Student: A phenylalanine, with its broad aromatic ring, stands out on one helix of this site. It belongs to our target, a bacterial DUF1320 domain-containing protein.

The target sequence is: MSATFAALADVLARYPNEATILAANEETRERDDARIEASLVDASAEMRVVLFARYSRAELERVDDDSREALRIYATDIALYRVALSFGRGNERVKERYDIAIKRLEAIAAGKGALTFDGPGGGGLPGGGQPGEPSSVGPAEPIVVAPDRLFTRHRMRGL

The starting design, a 65-residue minibinder, is: SEAEEDYAELALMLRLARRKLQNLEDEARRNGGIMPESRRELYRALKITEAKTIAEMEAIERAAQ

Co-folded model of the target and the binder:
Amino acid sequence: MSATFAALADVLARYPNEATILAANEETRERDDARIEASLVDASAEMRVVLFARYSRAELERVDDDSREALRIYATDIALYRVALSFGRGNERVKERYDIAIKRLEAIAAGKGALTFDGPGGGGLPGGGQPGEPSSVGPAEPIVVAPDRLFTRHRMRGL
Amino acid sequence: SEAEEDYAELALMLRLARRKLQNLEDEARRNGGIMPESRRELYRALKITEAKTIAEMEAIERAAQ
């Protein structure tokens, strides 16, 4: 299994007070670090699923420092929301950060941004040899085929 | 083996992609069949991931024959 994009130390460096409050054990009032770490594993998996639309698994292992820092921030924000939900403590602030992180990842996957990679030609080049398409979305996915009244309940199922 | 580990990771990715797709479809169904633009971008990425993951798993299966 691939490594996580962020570790517990990253969450605590960015959100020391918020992480402690949101992940506090109900009985001991101590921060549940194991739950935060589990949420970081889940966050990385969620991110890889989105990014795989554009990048191979091998490419994701060799992102450069700039891209790794961006992914670390997204993973931290996603994990904090996930751990908050696991305790029933979701709130608008952590949800907004989660939504923004996901939106940025999907923009990267759609070619509206790019990861950059280490390697002989990797000095800031997108995709390390498979740059994203400069055009918008790739060949037309089955967009909602102009739905018409005869089968309006048949929606995005064919995508 | 390396092929077995790759296959296991792909299988996990496929399960996660399908769960997220199902959640988005259910959300749209609750919203009268309408999916907001932000959800559509995620939905498209997940459909691509699903297809790529299936294709890579099939390639591993063929190589193992």

How should I read what happens around that ring, the target's Phe52?

Tutor: As prediction: every structure and outcome here is computed, with no experimental check. Each variant mutates the binder and is compared with the reference, the best design so far.

Student: The binder's Glu56 lies against Phe52 and forms a salt bridge with the target's Arg57. What does p.Glu56Tyr do?

Tutor: Predicted affinity falls sharply. Tyrosine still touches Phe52, but the salt bridge goes and the binder shifts. The bulky ring probably fits this spot poorly, so the starting design remains the reference.

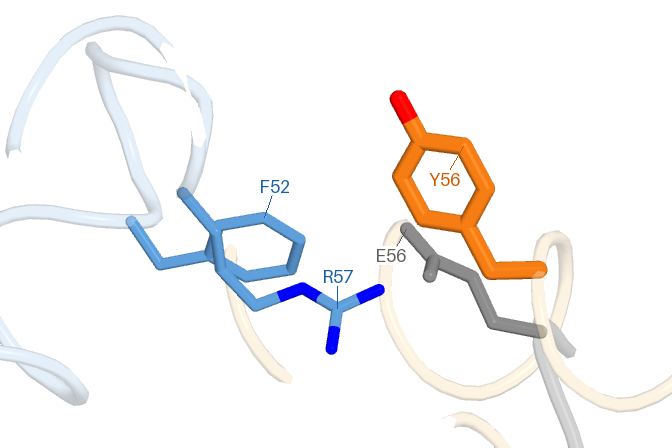
Close-up of p.Glu56Tyr with target Phe52 and Arg57, showing the old side chain in gray, the new one in orange and target residues in blue. These views use one predicted model apiece and draw its polar contacts as dashes; only those that persist from model to model count as bonds in the text.

Student: What about p.Asp6Leu, p.Leu42Glu and p.Thr53Ile together? On the target, Asp6 pairs with Arg57, Leu42 rests on Glu106, and Thr53 only grazes Phe52.

Tutor: Predicted affinity rises, and all three carry forward. In a shifted pose, Leu6 lies along Arg57, Ile53 packs against Phe52, and Glu42 stays on Glu106 despite their like charges. The binder's first helix also resettles around target Ala45, Glu46 and Val49. Better nonpolar cover for Phe52 is a plausible reason, but no mutation can be credited alone.

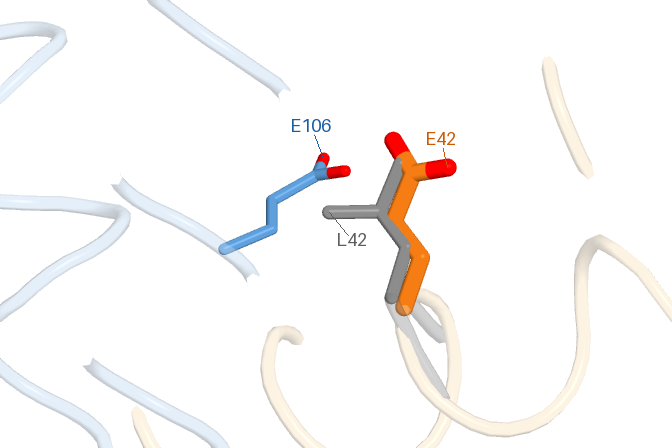
Close-up of p.Leu42Glu with target Glu106, the old binder laid onto the new pose.

Student: The binder's Lys52 touches the target's Phe52 and hydrogen-bonds to its backbone. How does p.Lys52Ile fare?

Tutor: It is expected to hurt badly, and the binder has no reliable placement. Lysine can lay its carbon chain against the ring while its amine reaches the backbone. Isoleucine lacks both that reach and that donor, which may explain the loss.

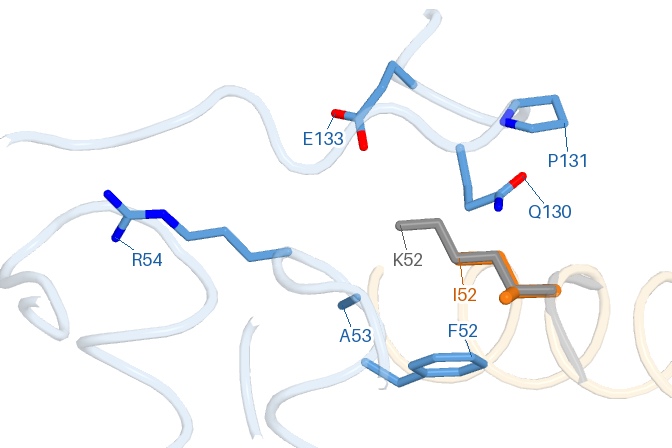
Close-up of p.Lys52Ile with target Phe52, Ala53 and Arg54, the variant laid onto the earlier design's pose.

Student: The binder's Thr49 hydrogen-bonds to the backbone of target Val49 and Ala53, and touches Val49 and Phe52. What comes of p.Thr49Ala?

Tutor: This is expected to help, and it joins the reference. The pose shifts, and alanine keeps only the Phe52 contact. Perhaps a smaller side chain lets the helices sit together more comfortably, outweighing the lost hydrogen bonding.

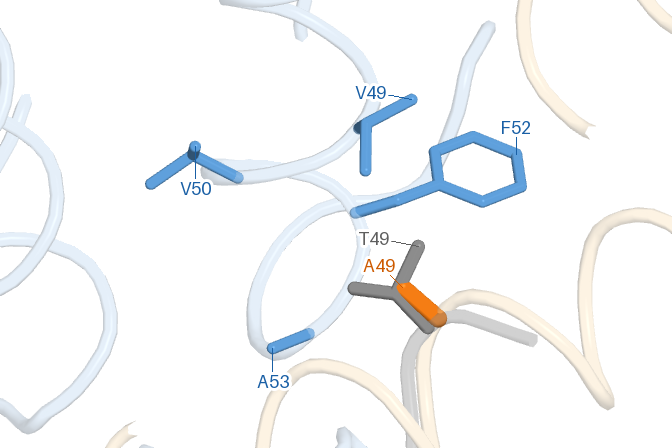
Close-up of p.Thr49Ala with target Val49, Val50, Phe52 and Ala53.

Student: And p.Leu6Val with p.Arg39His and p.Arg40Gln? Leu6 touches target Arg57, and Arg39 is near the like-charged Lys103. Arg40 hydrogen-bonds to the backbone of Pro139 and lies on Pro142 and Ile143 in a target loop.

Tutor: Predicted affinity holds about level, so the reference stays. Val6 keeps Arg57, His39 has no lasting contact, and Gln40 keeps only Ile143. The salt bridges from binder Glu41 to target Lys112 and binder Glu56 to target Arg57 also vanish. Neither seems essential, though the mutations could offset one another.

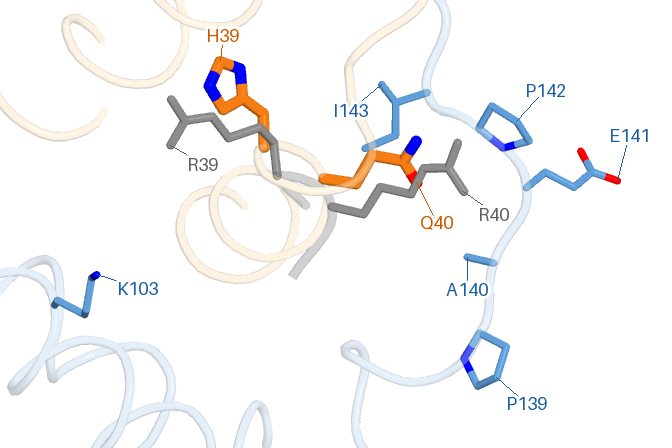
Close-up of p.Arg40Gln and p.Arg39His with target Lys103, Pro139, Pro142 and Ile143.

Student: Ile34, in the binder's loop, brushes target Ile143 and Val144. What happens with p.Ile34Thr?

Tutor: Little change is predicted. Threonine makes no steady contact, and such a faint touch probably leaves little to lose.

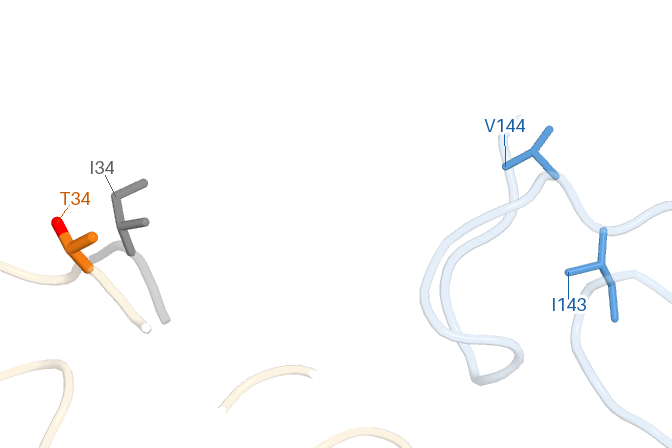
Close-up of p.Ile34Thr with target Ile143 and Val144.

Student: What does p.Arg39Ala do alone, given Arg39's position near the target's positively charged Lys103?

Tutor: It is expected to be neutral. Alanine makes no stable contact, and the binder shifts, its Glu25, Ala28 and Gly33 releasing target Val145. Either the repulsion is mild or those losses cancel the relief.

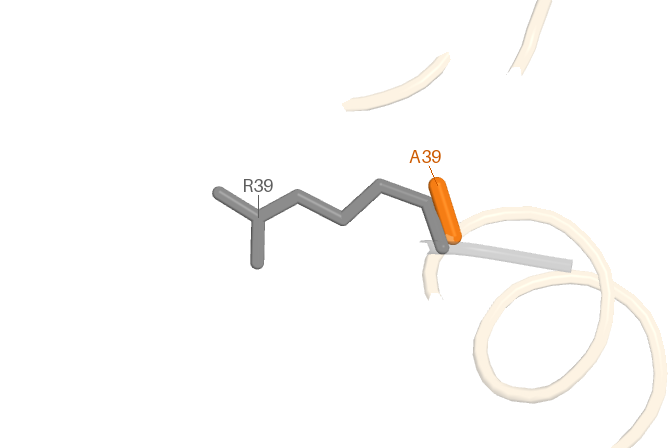
Close-up of p.Arg39Ala, the old binder laid onto the new pose, with no target residue near enough to draw.

Student: The binder's Arg29 hydrogen-bonds to the backbone of target Ala146. How about p.Arg29Gln?

Tutor: Predicted affinity hardly moves. The shorter glutamine only skims Ala146. A hydrogen bond at the edge of an interface competes with water, so this one may be worth little.

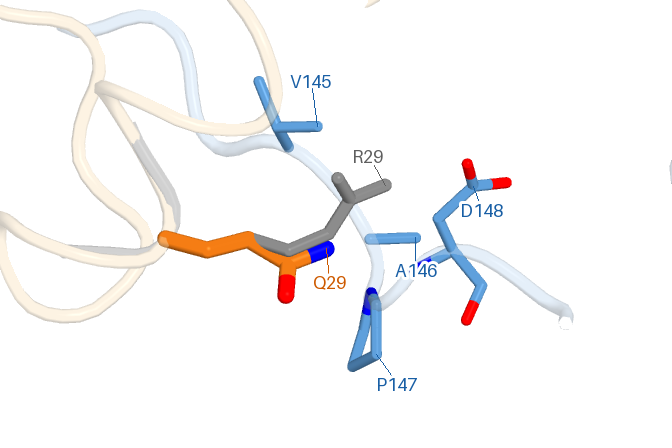
Close-up of p.Arg29Gln with target Val145, Ala146, Pro147 and Asp148.

Student: Take p.Glu9Tyr, p.Met13Trp and p.Lys52Glu together. On the target, Glu9 hydrogen-bonds to Ser2 and pairs with Arg48, while Met13 nestles among Ala45, Arg48, Val49 and Phe52. Lys52 holds Phe52's ring and backbone.

Tutor: Predicted affinity falls steeply, and no dependable pose emerges. Tyrosine gives up a charge, tryptophan may crowd methionine's space, and glutamate cannot donate lysine's hydrogen bond. The blame cannot be divided, although the result echoes the earlier replacement of Lys52.

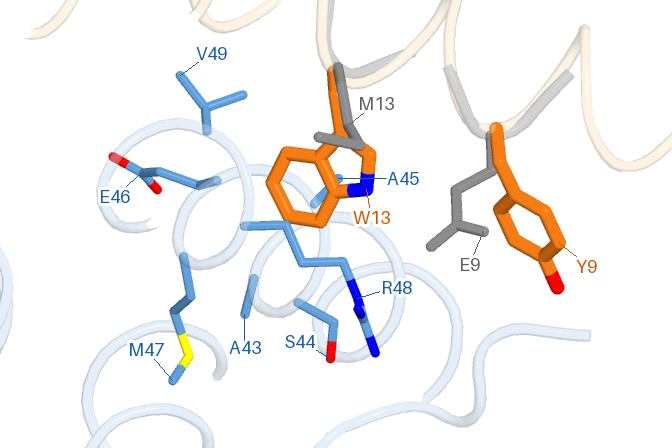
Close-up of p.Glu9Tyr and p.Met13Trp with target Ala45, Arg48 and Val49, the variant laid onto the earlier design's pose.

Student: The binder's Glu41 touches target Ala110 and forms a salt bridge with Lys112. What is the effect of p.Glu41Gln?

Tutor: The prediction is much the same as for the reference. Glutamine keeps neither contact, and the binder shifts away from target Val145 again. This salt bridge appears dispensable.

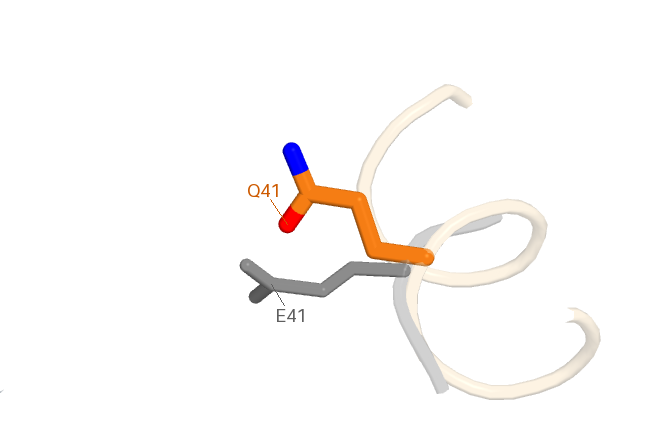
Close-up of p.Glu41Gln, the old binder laid onto the new pose, with no target residue within drawing range.

Student: The binder's Leu16 sits against target Ala45 and Glu46. What about p.Leu16Ile?

Tutor: Predicted affinity rises, making this the new reference. Isoleucine keeps both contacts and adds target Val49, while binder Glu5 gains a contact with target Met1. The two side chains are the same size, but isoleucine branches nearer the backbone, which seems to suit this nonpolar patch.

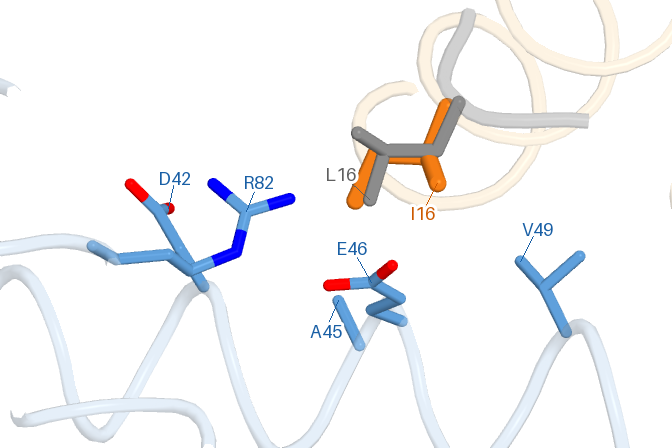
Close-up of p.Leu16Ile with target Ala45, Glu46 and Val49.

Student: In this reference, Glu56 contacts target Phe52 and pairs with Arg57. What does p.Glu56Tyr do here?

Tutor: It is again expected to hurt severely. The binder adopts a different pose, with tyrosine making no steady contact. Since an earlier variant loses the same salt bridge without a predicted cost, the ring's bulk is the likelier trouble.

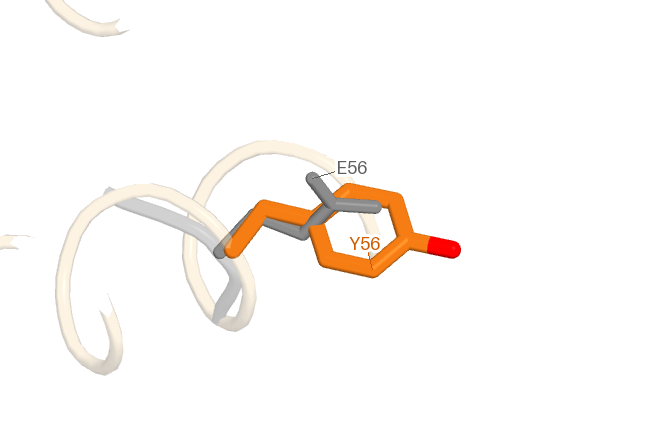
Close-up of p.Glu56Tyr, the old binder laid onto the new pose, with no target residue close enough to show.

Student: How do p.Glu5Arg, p.Glu42Phe and p.Ala49Thr fare together? Glu5 touches target Met1 and hydrogen-bonds to its backbone, Glu42 lies against target Glu106, and Ala49 meets Phe52.

Tutor: Predicted affinity falls. Arg5 scarcely reaches Met1, Phe42 contacts target Val50 and Glu106, and Thr49 regains its old contacts, hydrogen bonds included. Binder Arg39 now pairs with Glu106, but in the shifted pose binder Met13 loses Phe52. Threonine is a reasonable suspect, given the earlier result at position 49, though this variant does not isolate it.

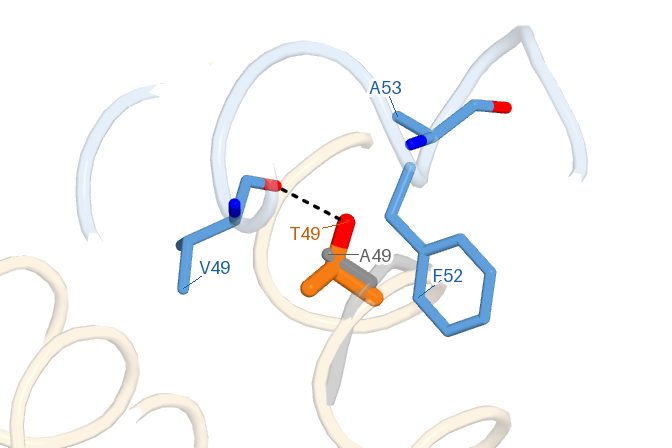
Close-up of p.Ala49Thr with target Val49, Phe52 and Ala53.

Student: The binder's Arg44 hydrogen-bonds to the backbone of target Glu141 and rests on Ile143. And p.Arg44Val?

Tutor: It is expected neither to help nor to hurt. Valine keeps neither contact, and as the pose shifts, binder Gly33 and Met35 lose their backbone hydrogen bonds to target Val145 and Ile143. That target loop seems to contribute little.

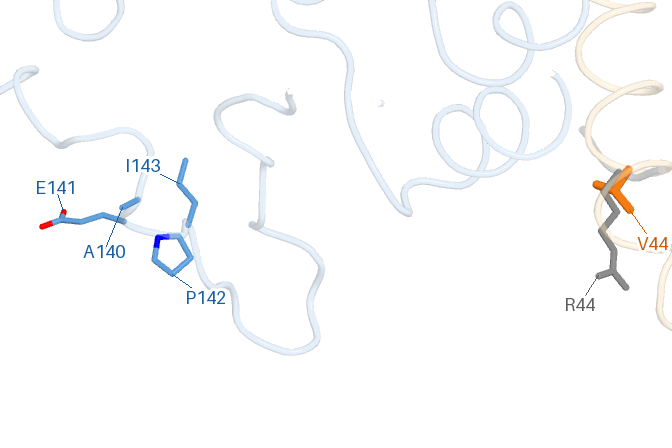
Close-up of p.Arg44Val with target Glu141, Pro142 and Ile143.

Student: Consider p.Glu2Leu, p.Gly33Ala and p.Glu56Asp. Glu2 grazes target Met1, Gly33 bonds backbone to backbone with target Val145, and Glu56 contacts Phe52 and Arg57.

Tutor: Predicted affinity stays about where it is. The binder shifts, Leu2 and Ala33 have no persistent contacts, and Asp56 only brushes Phe52 and Arg57. A shorter acid seems tolerable at position 56, at least in this combination, which fits the idea that tyrosine is too bulky.

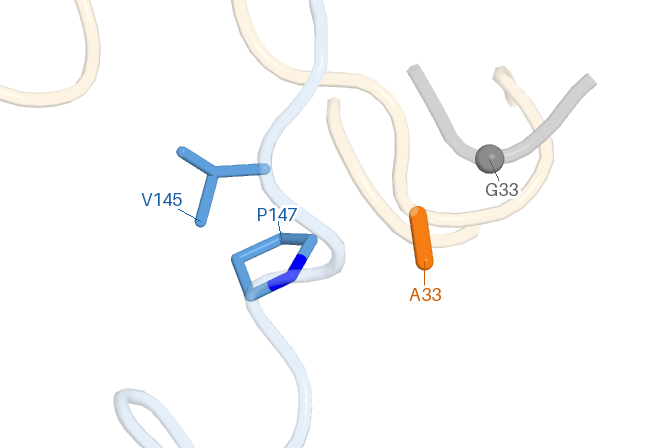
Close-up of p.Gly33Ala with target Val145 and Pro147.

Student: The binder's Arg40 lies on target Pro142 and Ile143. What follows from p.Arg40Ile?

Tutor: No real change is predicted. Isoleucine makes no lasting contact, and the binder shifts, losing its backbone bonds to that loop. These contacts again look optional.

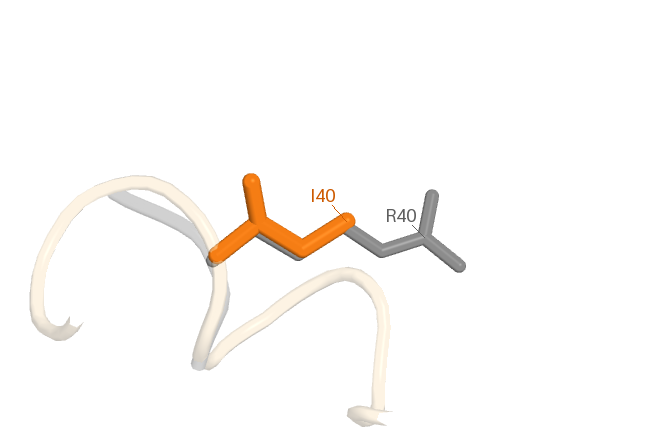
Close-up of p.Arg40Ile, the old binder laid onto the new pose, with no target residue near enough to appear.

Student: Glu5 touches the target's Met1 and hydrogen-bonds to its backbone. What does p.Glu5Ile do?

Tutor: It leaves predicted affinity essentially unchanged, although isoleucine has no steady hold on Met1. Chain ends are often mobile, which may make this one a weak anchor.

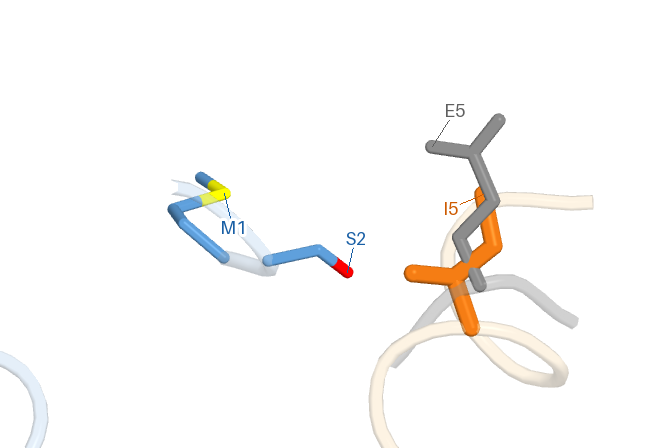
Close-up of p.Glu5Ile with target Met1 and Ser2.

Student: And p.Glu5Phe, in place of that same glutamate on target Met1?

Tutor: This too is expected to make little difference. The ring only glances off Met1, while binder Arg44 picks up target Val137. Extra nonpolar surface at position 5 apparently finds little to cover.

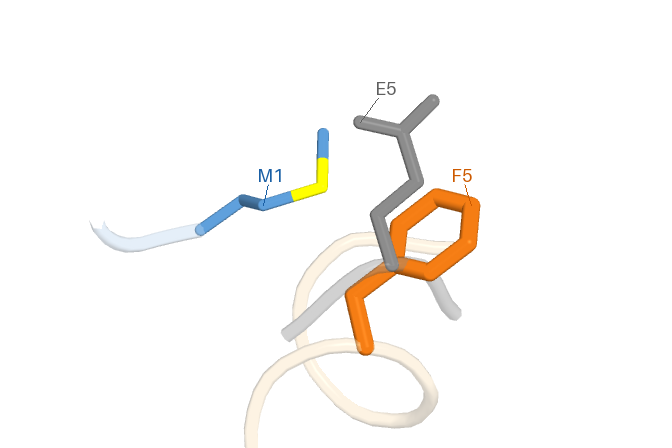
Close-up of p.Glu5Phe with target Met1.

Student: The binder's Ala45 makes faint contact with the target's Ala53. How does p.Ala45Phe turn out?

Tutor: Predicted affinity is about level. The ring reaches target Ala53, Ala109, Ala110 and Val137, and binder Arg29 gains contacts with target Ala146 and Asp148. However, binder Glu5, Glu41 and Ile48 lose target Met1, Ala110 and Ala53, respectively. The gains and losses may cancel, and the reference stays.

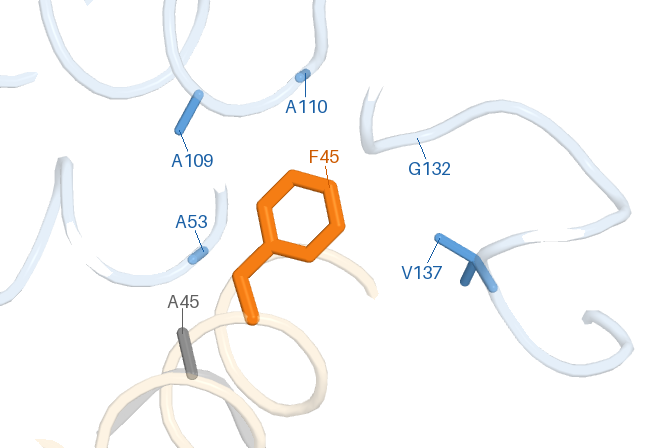
Close-up of p.Ala45Phe with target Ala53, Ala109, Ala110 and Val137.

Student: Which design comes out best overall?

Tutor: The one carrying p.Asp6Leu, p.Leu16Ile, p.Leu42Glu, p.Thr49Ala and p.Thr53Ile. Its predicted affinity is far above that of the start, and its interface is modelled with confidence.

Its sequence is: SEAEELYAELALMLRIARRKLQNLEDEARRNGGIMPESRREEYRALKIAEAKIIAEMEAIERAAQ

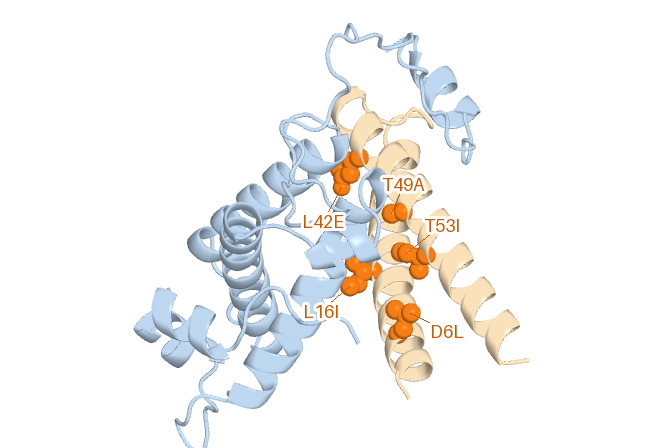
The whole final complex, with the target in pale blue, the binder in pale orange and side chains that differ from the start as orange spheres.

Student: So what does this target want from a binder?

Tutor: The predictions favor close packing around the target's Phe52 and the neighboring Ala45 and Val49. Single mutations give the clearest guidance: a small alanine at binder position 49, isoleucine at 16, and lysine at 52, where it reaches both the ring and the backbone of Phe52.

The best model also has a flexible Met13 and a nonpolar Ile53 against that ring, with Leu6 along target Arg57, though none is varied alone. Around this core, binder Glu9 pairs with target Arg48, Lys20 with target Glu46, and Glu56 with target Arg57. Aspartate also appears acceptable at 56.

The predictions argue against replacing Lys52, putting tyrosine at 56 or restoring threonine at 49. Large rings at 9 and 13 are suspect, but only as part of a combined change. Altering contacts with the target's Met1, Lys112 or the loop around Ile143 and Val145 brings little predicted gain or loss, so the fit around Phe52 and Val49 deserves attention first.